# Side-chain swaps in a nanobody against a Persicobacter Crp/Fnr regulator

The target was a Crp/Fnr family transcriptional regulator from Persicobacter.

Target sequence: MTDVIRELIPENILRENGAQLVEGARGMEIFSEGEAPVFYYQVESGAVKMAHFAEDGREFVQGVFHKGESFGEPAIFGDFPYPSGAFMLEKGRLWKLPSEKLMALLEKRPDLHFKFTRNLSHRLRYKAIMQSENVGAAPQRILRLIEYSMEQAREKKPFLVPLTRQQIADLTGLRVETVIRTIKKLEQKGDLEIADKKVWLK

Starting nanobody, numbered sequentially along the chain: QVQLVESGGALVQPGGSLRLSCAASGFTSSNYSYRWYRQAPGKEREWVAGMNSKGNYKSYEDSVKGRFTISRDDARNTVYLQMNSLKPEDTAVYYCNVTGKEEYWGQGTQVTVSS

The predicted pose of the binder on its target:
Amino acid sequence: MTDVIRELIPENILRENGAQLVEGARGMEIFSEGEAPVFYYQVESGAVKMAHFAEDGREFVQGVFHKGESFGEPAIFGDFPYPSGAFMLEKGRLWKLPSEKLMALLEKRPDLHFKFTRNLSHRLRYKAIMQSENVGAAPQRILRLIEYSMEQAREKKPFLVPLTRQQIADLTGLRVETVIRTIKKLEQKGDLEIADKKVWLK
Amino acid sequence: QVQLVESGGALVQPGGSLRLSCAASGFTSSNYSYRWYRQAPGKEREWVAGMNSKGNYKSYEDSVKGRFTISRDDARNTVYLQMNSLKPEDTAVYYCNVTGKEEYWGQGTQVTVSS
């Protein structure tokens, strides 16, 4: 039993169904925006970013994914091209499973299928909350992101925020300088604690 | 039918430069990402550089950053790897890789960096 890792699909089940564990170097692209979603990916180690880049180099981050999380799978379920590229943020390993094998697995294991349904429902709820806060002040946007991250990790307070200041900036639409300043203000108010350069939700 | 033909591998002295080419045929580059891999004797194949299908994201393995540059010529459907400040540890067979809906590999071109 490895519920502490909070895997979408347990690693033994992935292995039994023909998934391969592949290496990813920092900065390596995993798949491009617009490609057909022919593989399921789940992070074994490291971190992955989904983003697309405008011609002028501007980056639009859609999400950051850590150990046990999956990325890109909405494209498999919805049968549409990847809406953005995926990139290794740090060296790590990924479970890689052909999408047809994923669908066959989920047909045999509806309990696993419901994990994805629950996960996608939480993503939808978070997006709805962030839309209602679309003019919200920086502290609210940062706290909502952190609370969502805690929910996705299935952790309880005190929660170590697994995001850098730059990643928080990317995911909230704030400048990194604003994130840094705002996190210090939130610490002063008692909402957060900074220890060893790391951020904790208390 | 997709074909990948690498060229440009040679023997060069440390500090030298080489430009590798990968001529692709049988598809349009807009649907595929380009990557360069290398394999030194007795080692596993490793990723070196990559460029997404749109050409607006390029990435490099840490040991080659600042020395290697990936680029492409859409008119010729050719991908390049410019390798500068070459070191003996860059000695390897270099492979062109194209990935998207399907994955293709070239046969490789030998790069040797030796005095």

All structures and binding effects described here were computed by a structure prediction model, and none was measured at the bench.

## 1. S33N, R35D and Y57F

The first mutant combined S33N and R35D in CDR1 with Y57F in CDR2, and its predicted binding was far weaker than that of the starting sequence. Originally, binder S33 hydrogen-bonded to target E29, S32 and E35, binder R35 to the backbone of target E29 and I30, and binder Y57 to the backbone of target G27. The mutant could not be placed reliably, and the loss could not be assigned to one swap. The starting design remained the parent sequence.

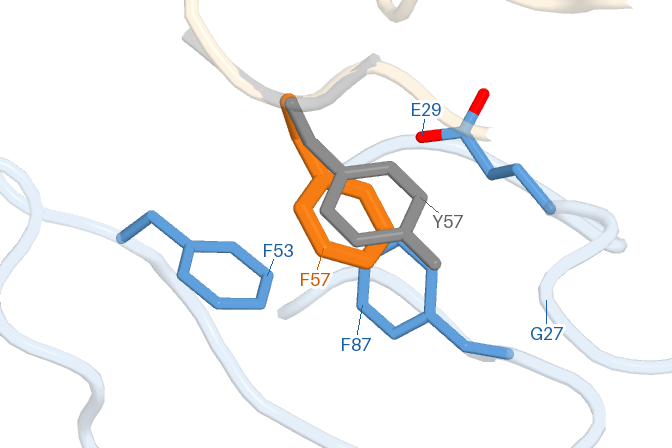
Y57F near target G27, E29, F53 and F87, with the mutant overlaid on the earlier pose, the old side chain gray, the new one orange and target residues blue. Throughout, dashed lines are the polar contacts of just the one model drawn; some don't hold up in repeat predictions, and the text doesn't count them.

## 2. Y57V

With Y57V alone, predicted affinity was lower than for the parent sequence. Valine still rested against target F53 and F87 but had no hydroxyl to bond with the backbone of target G27. This suggested that hydrophobic contact was only part of the tyrosine's contribution. The swap was dropped.

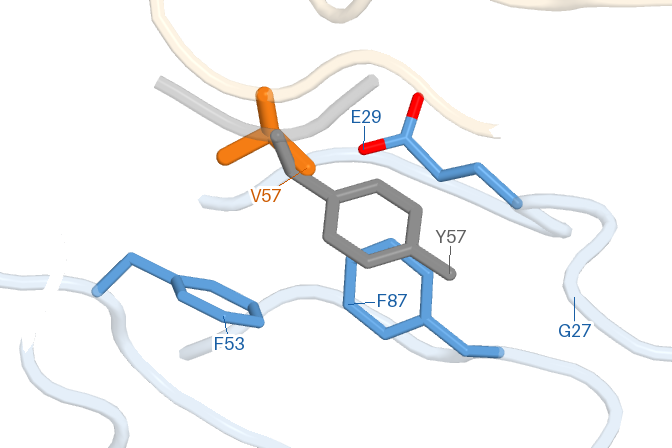
Y57V beside target G27, E29, F53 and F87.

## 3. M51N, K54N and G100D

Swapping in M51N and K54N in CDR2 and G100D in CDR3 left predicted binding essentially unchanged. Binder position 51 still only grazed target E29, D100 found no steady partner, and K54N removed a salt bridge to target E33. Elsewhere, binder E103 gained contact with target F39 and a salt bridge to target K96, so gains may have offset losses. None of the swaps was kept.

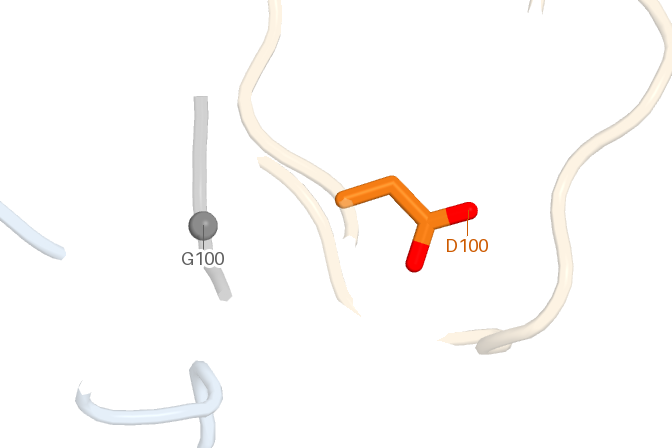
G100D, with the old binder overlaid on the new pose and no target residue near enough to draw.

## 4. G100T

The G100T mutant performed on a par with the parent sequence in silico. Glycine had brushed target E35, whereas threonine brushed target V38 and F39. The salt bridge from binder E103 to target K96 appeared again, and binder K101 met target V38, but these additions brought no clear benefit. Glycine stayed.

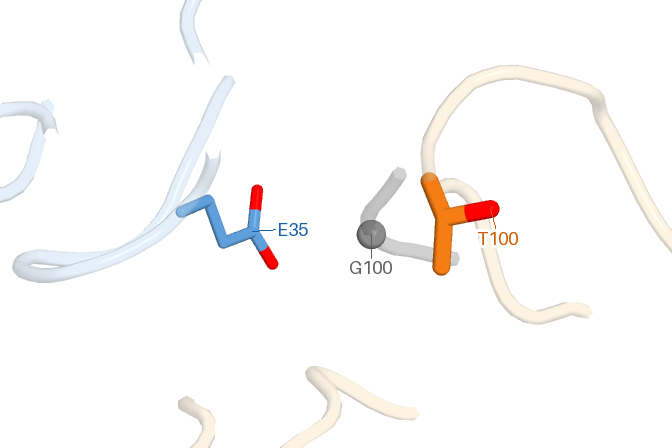
G100T shown with target E35.

## 5. S33T

The CDR1 swap S33T underperformed in silico. Serine had hydrogen-bonded to target E29, S32 and E35, while the threonine mutant had no dependable binding pose. Threonine retains the hydroxyl, so its extra methyl group may have been hard to fit among these polar partners. The swap was discarded.

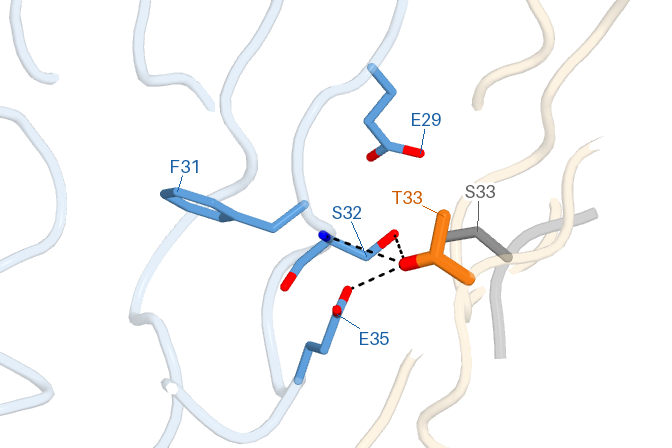
S33T among target E29, F31, S32 and E35.

## 6. S53R

Predicted affinity was higher after the CDR2 swap S53R. Arginine preserved the serine's backbone hydrogen bond to target S32 and added hydrogen bonds to the backbone of target E33 and G34. Its length and hydrogen-bond donors probably let it reach more of this loop, and its positive charge may have suited the nearby glutamates. S53R became part of the parent sequence.

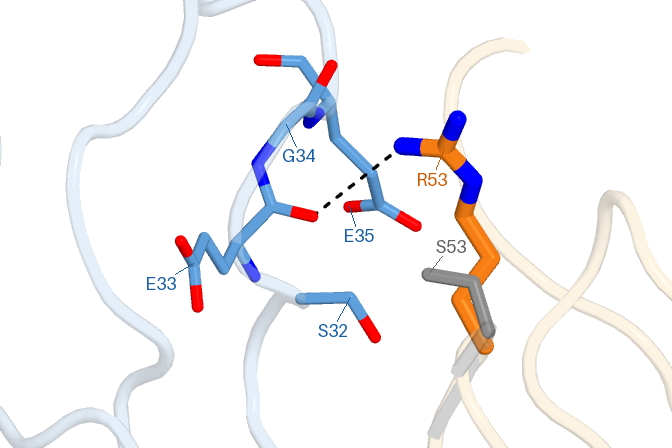
S53R alongside target S32, E33, G34 and E35.

## 7. N56W, Y57V and G100I

A mutant carrying N56W, Y57V and G100I underperformed the new parent sequence in silico. Tryptophan lay against target A54 and E55, where asparagine had only skimmed the surface, and isoleucine made marginal contact with target A36 and V38. Valine again gave up the bond to target G27, and binder S33 lost its bonds to target E29 and S32. Y57V was a plausible contributor, having been unfavorable alone, but the other effects could not be separated. All three swaps were dropped.

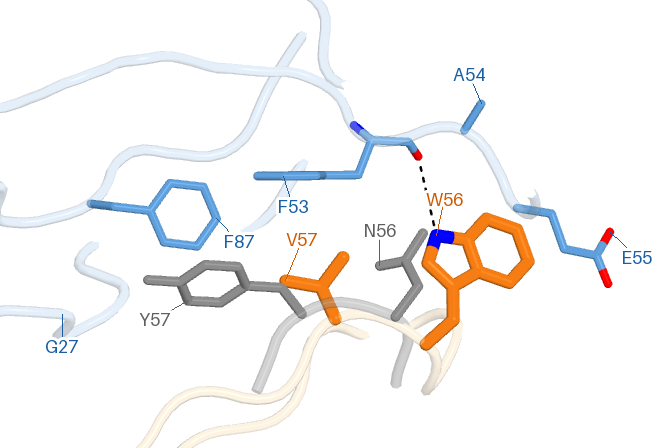
Y57V and N56W with target G27, F53, A54, E55 and F87.

## 8. S33N, M51K and Y57F

Together, S33N, M51K and Y57F made predicted binding much weaker. In the parent sequence, binder S33 bonded to target E29 and S32, binder Y57 bonded to target G27, and binder M51 hardly reached the target. The mutant's pose was too uncertain to read new contacts from it. It shared S33N and Y57F with mutant 1, which cast suspicion on that pair without isolating either. Nothing was carried forward.

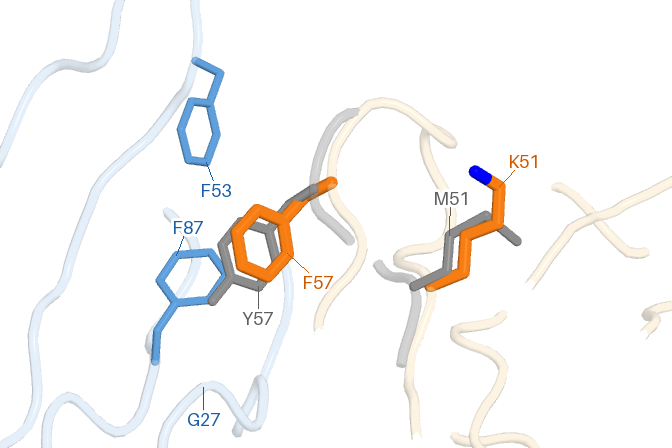
Y57F and M51K with target G27, F53 and F87.

## 9. Y57F

On its own, Y57F lowered predicted affinity. The ring still sat against target F53 and F87, but the hydrogen bond to the target G27 backbone disappeared, as did contact between binder R35 and target M28. Because phenylalanine differs from tyrosine only by the missing hydroxyl, this was the cleanest evidence that the group mattered. Tyrosine was retained.

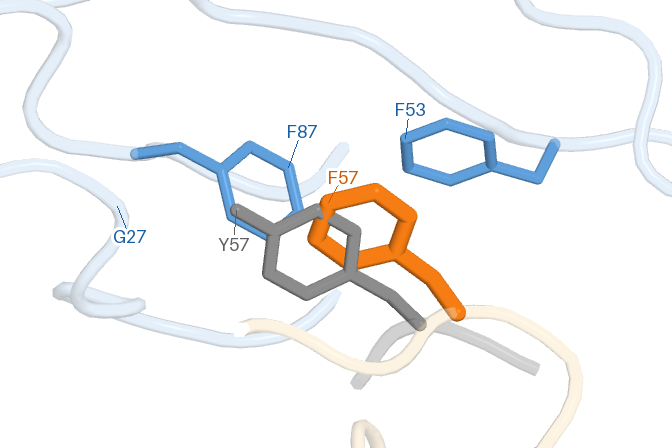
Y57F next to target G27, F53 and F87.

## 10. S33G, M51K and S59T

Predicted binding was weaker for the combination of S33G, M51K and S59T. Glycine replaced the serine's bonds to target E29 and S32 with a backbone bond to target E35, and lysine came only into glancing contact with target E29 and S32. Binder T59 kept the hydrogen bond to target G27 and leaned on target F87, while binder Y57 lost its own bond to that glycine. The missing hydrogen bonds may have outweighed the new contacts. The parent sequence stood.

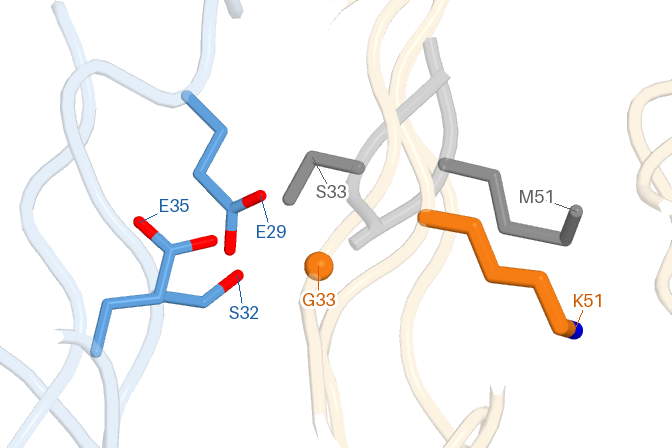
S33G and M51K near target E29, S32 and E35.

## 11. S29F, Y32T and T99I

The mutant with S29F and Y32T in CDR1 and T99I in CDR3 outperformed the parent sequence in silico. Binder T99 had only grazed target E35, whereas isoleucine settled against target F39, a natural partner for a nonpolar side chain. Binder T32 made light contact with target E35, and position 29 still had no steady partner. Binder S33 shifted its bonding from target E29 and S32 to E35, and binder E103 also reached target F39.

Better coverage of that phenylalanine was a plausible reason for the gain, although no swap was tested alone. All three joined S53R in the parent sequence.

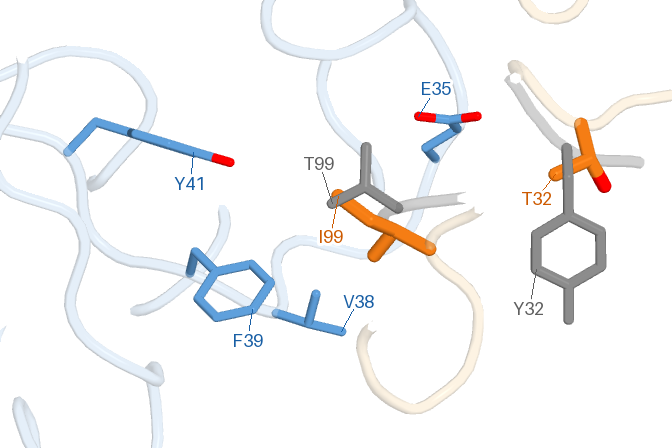
T99I and Y32T with target E35, V38, F39 and Y41, the old binder overlaid on the new pose.

## 12. S33A, G100L and E102K

Predicted affinity stayed about level with the updated parent sequence after S33A, G100L and E102K. Alanine lost the serine's hydrogen bonds to target E35, but binder R35 formed a salt bridge with that glutamate, perhaps compensating. The two new CDR3 side chains only skimmed the surface around target V38. The swaps were not adopted.

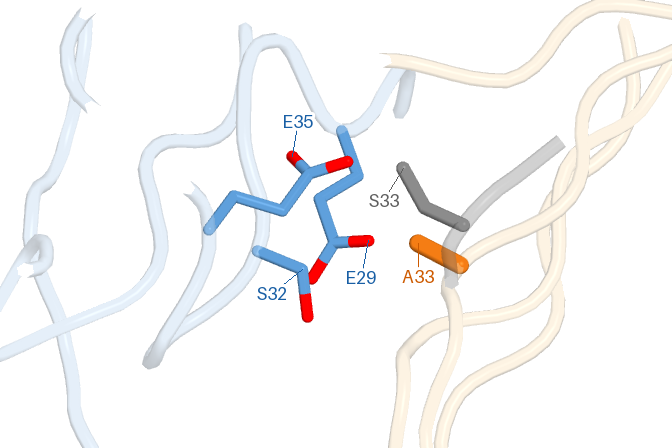
S33A with target E29, S32 and E35.

## 13. Y57L

Y57L underperformed by a wide margin in silico. Leucine maintained contact with target F53 and F87 but lost the bond to target G27 and the contact with target E29. The salt bridge between binder K54 and target E33 also vanished. New bonds from binder R35 evidently did not make up for this, and the result again suggested that a purely hydrophobic residue was insufficient at position 57. The swap was rejected.

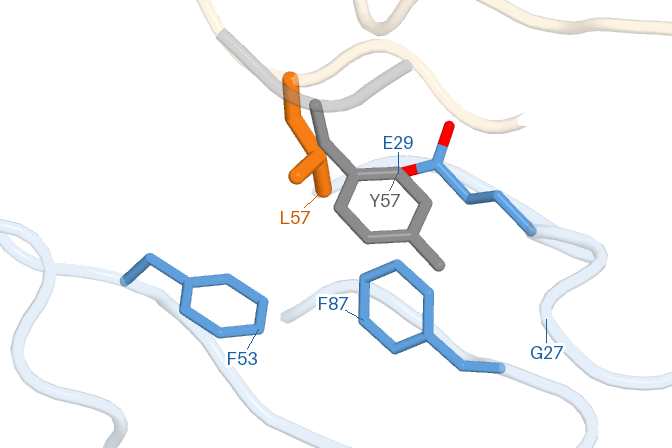
Y57L beside target G27, E29, F53 and F87.

## 14. K101W

The CDR3 swap K101W gave far lower predicted affinity. Lysine and tryptophan both made only faint contact with target V38, and the one other change was an added bond from binder R35 to the target I30 backbone. The contacts therefore did not explain the drop. Lysine stayed in the parent sequence.

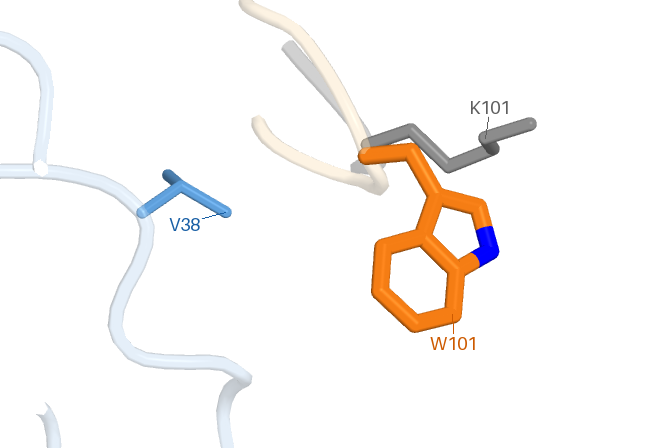
K101W shown with target V38.

## 15. N31E, T32H and S33A

Three CDR1 swaps, N31E, T32H and S33A, made little difference to predicted binding. Neither E31 nor H32 of the binder held a steady contact, and alanine again gave up the hydrogen bonds to target E35. As in mutant 12, binder R35 gained a salt bridge to that glutamate, which may have cushioned the loss. The parent sequence was kept.

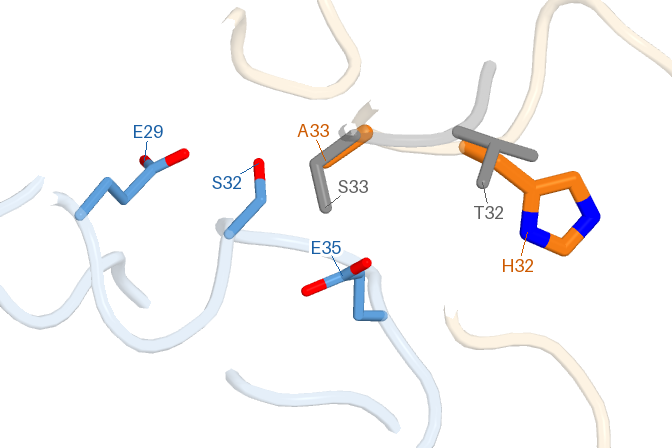
S33A and T32H near target E29, S32 and E35.

## 16. T32R

T32R weakened predicted binding. Threonine had lightly touched target E35, but arginine found no lasting partner despite its complementary charge. Binder S33 switched from target E35 back to E29 and S32, and binder R53 lost its backbone bond to target S32. The cost may thus have come indirectly, through the positioning of other residues. The swap was set aside.

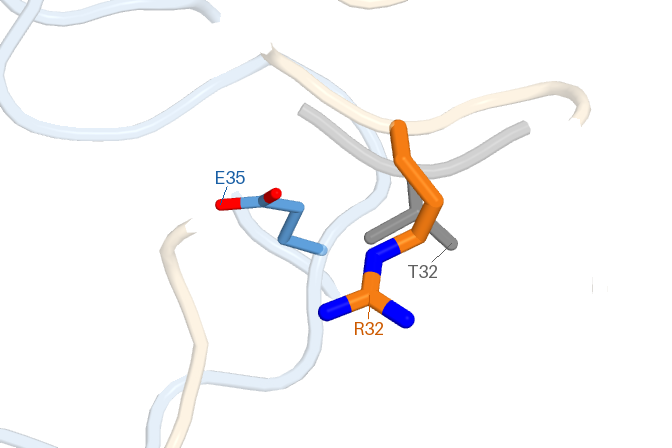
T32R shown with target E35.

## 17. T32A

Against the parent sequence, T32A underperformed in silico. The light contact with target E35 disappeared, along with the backbone bond from binder S33 to the same residue, although binder R35 gained a salt bridge there. Threonine may have helped position CDR1, but mutant 15 had lost these contacts without a net penalty, so that explanation remained tentative. Threonine was retained.

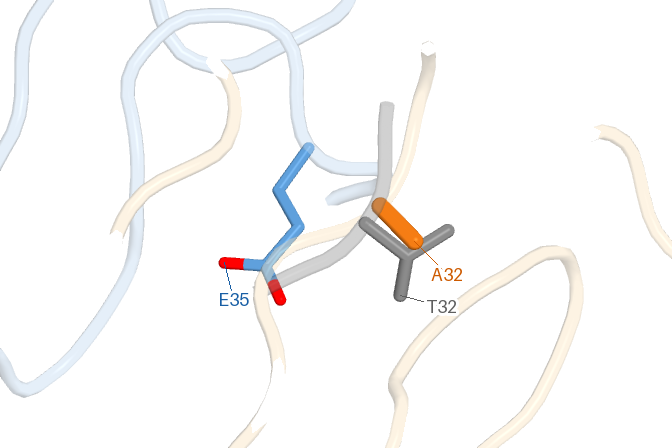
T32A shown with target E35.

## The resulting design

The best design was mutant 11, which carried S29F, Y32T, S53R and T99I. Its predicted binding was far stronger than that of the starting nanobody, and its interface was modelled with confidence.

Final sequence: QVQLVESGGALVQPGGSLRLSCAASGFTFSNTSYRWYRQAPGKEREWVAGMNRKGNYKSYEDSVKGRFTISRDDARNTVYLQMNSLKPEDTAVYYCNVIGKEEYWGQGTQVTVSS

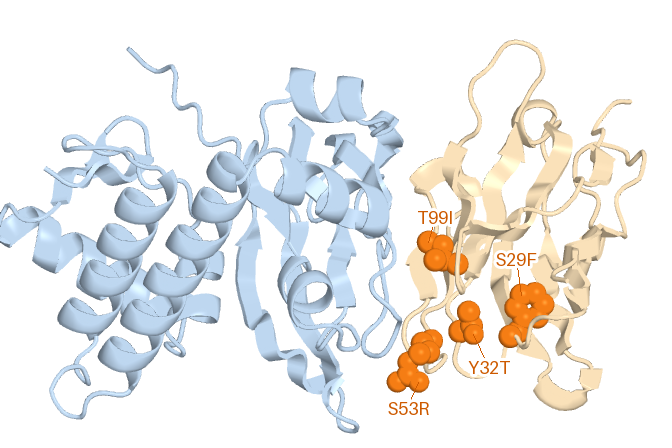
The whole final complex, with the target pale blue, the binder pale orange and side chains that differ from the start as orange spheres.

## What the predictions favored

The clearest preference was for tyrosine at binder position 57, with its ring against target E29, F53 and F87 and a hydrogen bond to the target G27 backbone. Along the acidic target loop from S32 to E35, the predictions favored hydrogen-bond donors: binder R53 engaged the backbone and binder S33 bonded to E35. Binder K54 paired with target E33, although one combined mutant lost that pair at no net cost.

Nonpolar contacts completed the interface. Binder W47 lay against target A25 and M28, while binder I99 and E103 met target F39, with E103 also forming a salt bridge to target K96. Isoleucine at 99 was favored as part of a group with F29 and T32, and threonine at 32 was preferred over arginine or alanine.

The predictions argued against phenylalanine, valine or leucine at binder position 57, and against tryptophan in place of K101. Position 33 appeared to need a small side chain: alanine was tolerated in combinations, threonine was unfavorable alone, and asparagine and glycine appeared only in mutants with weaker predicted binding. No mutant with a larger residue at position 100 came out ahead, and extra contacts alone did not guarantee higher predicted affinity.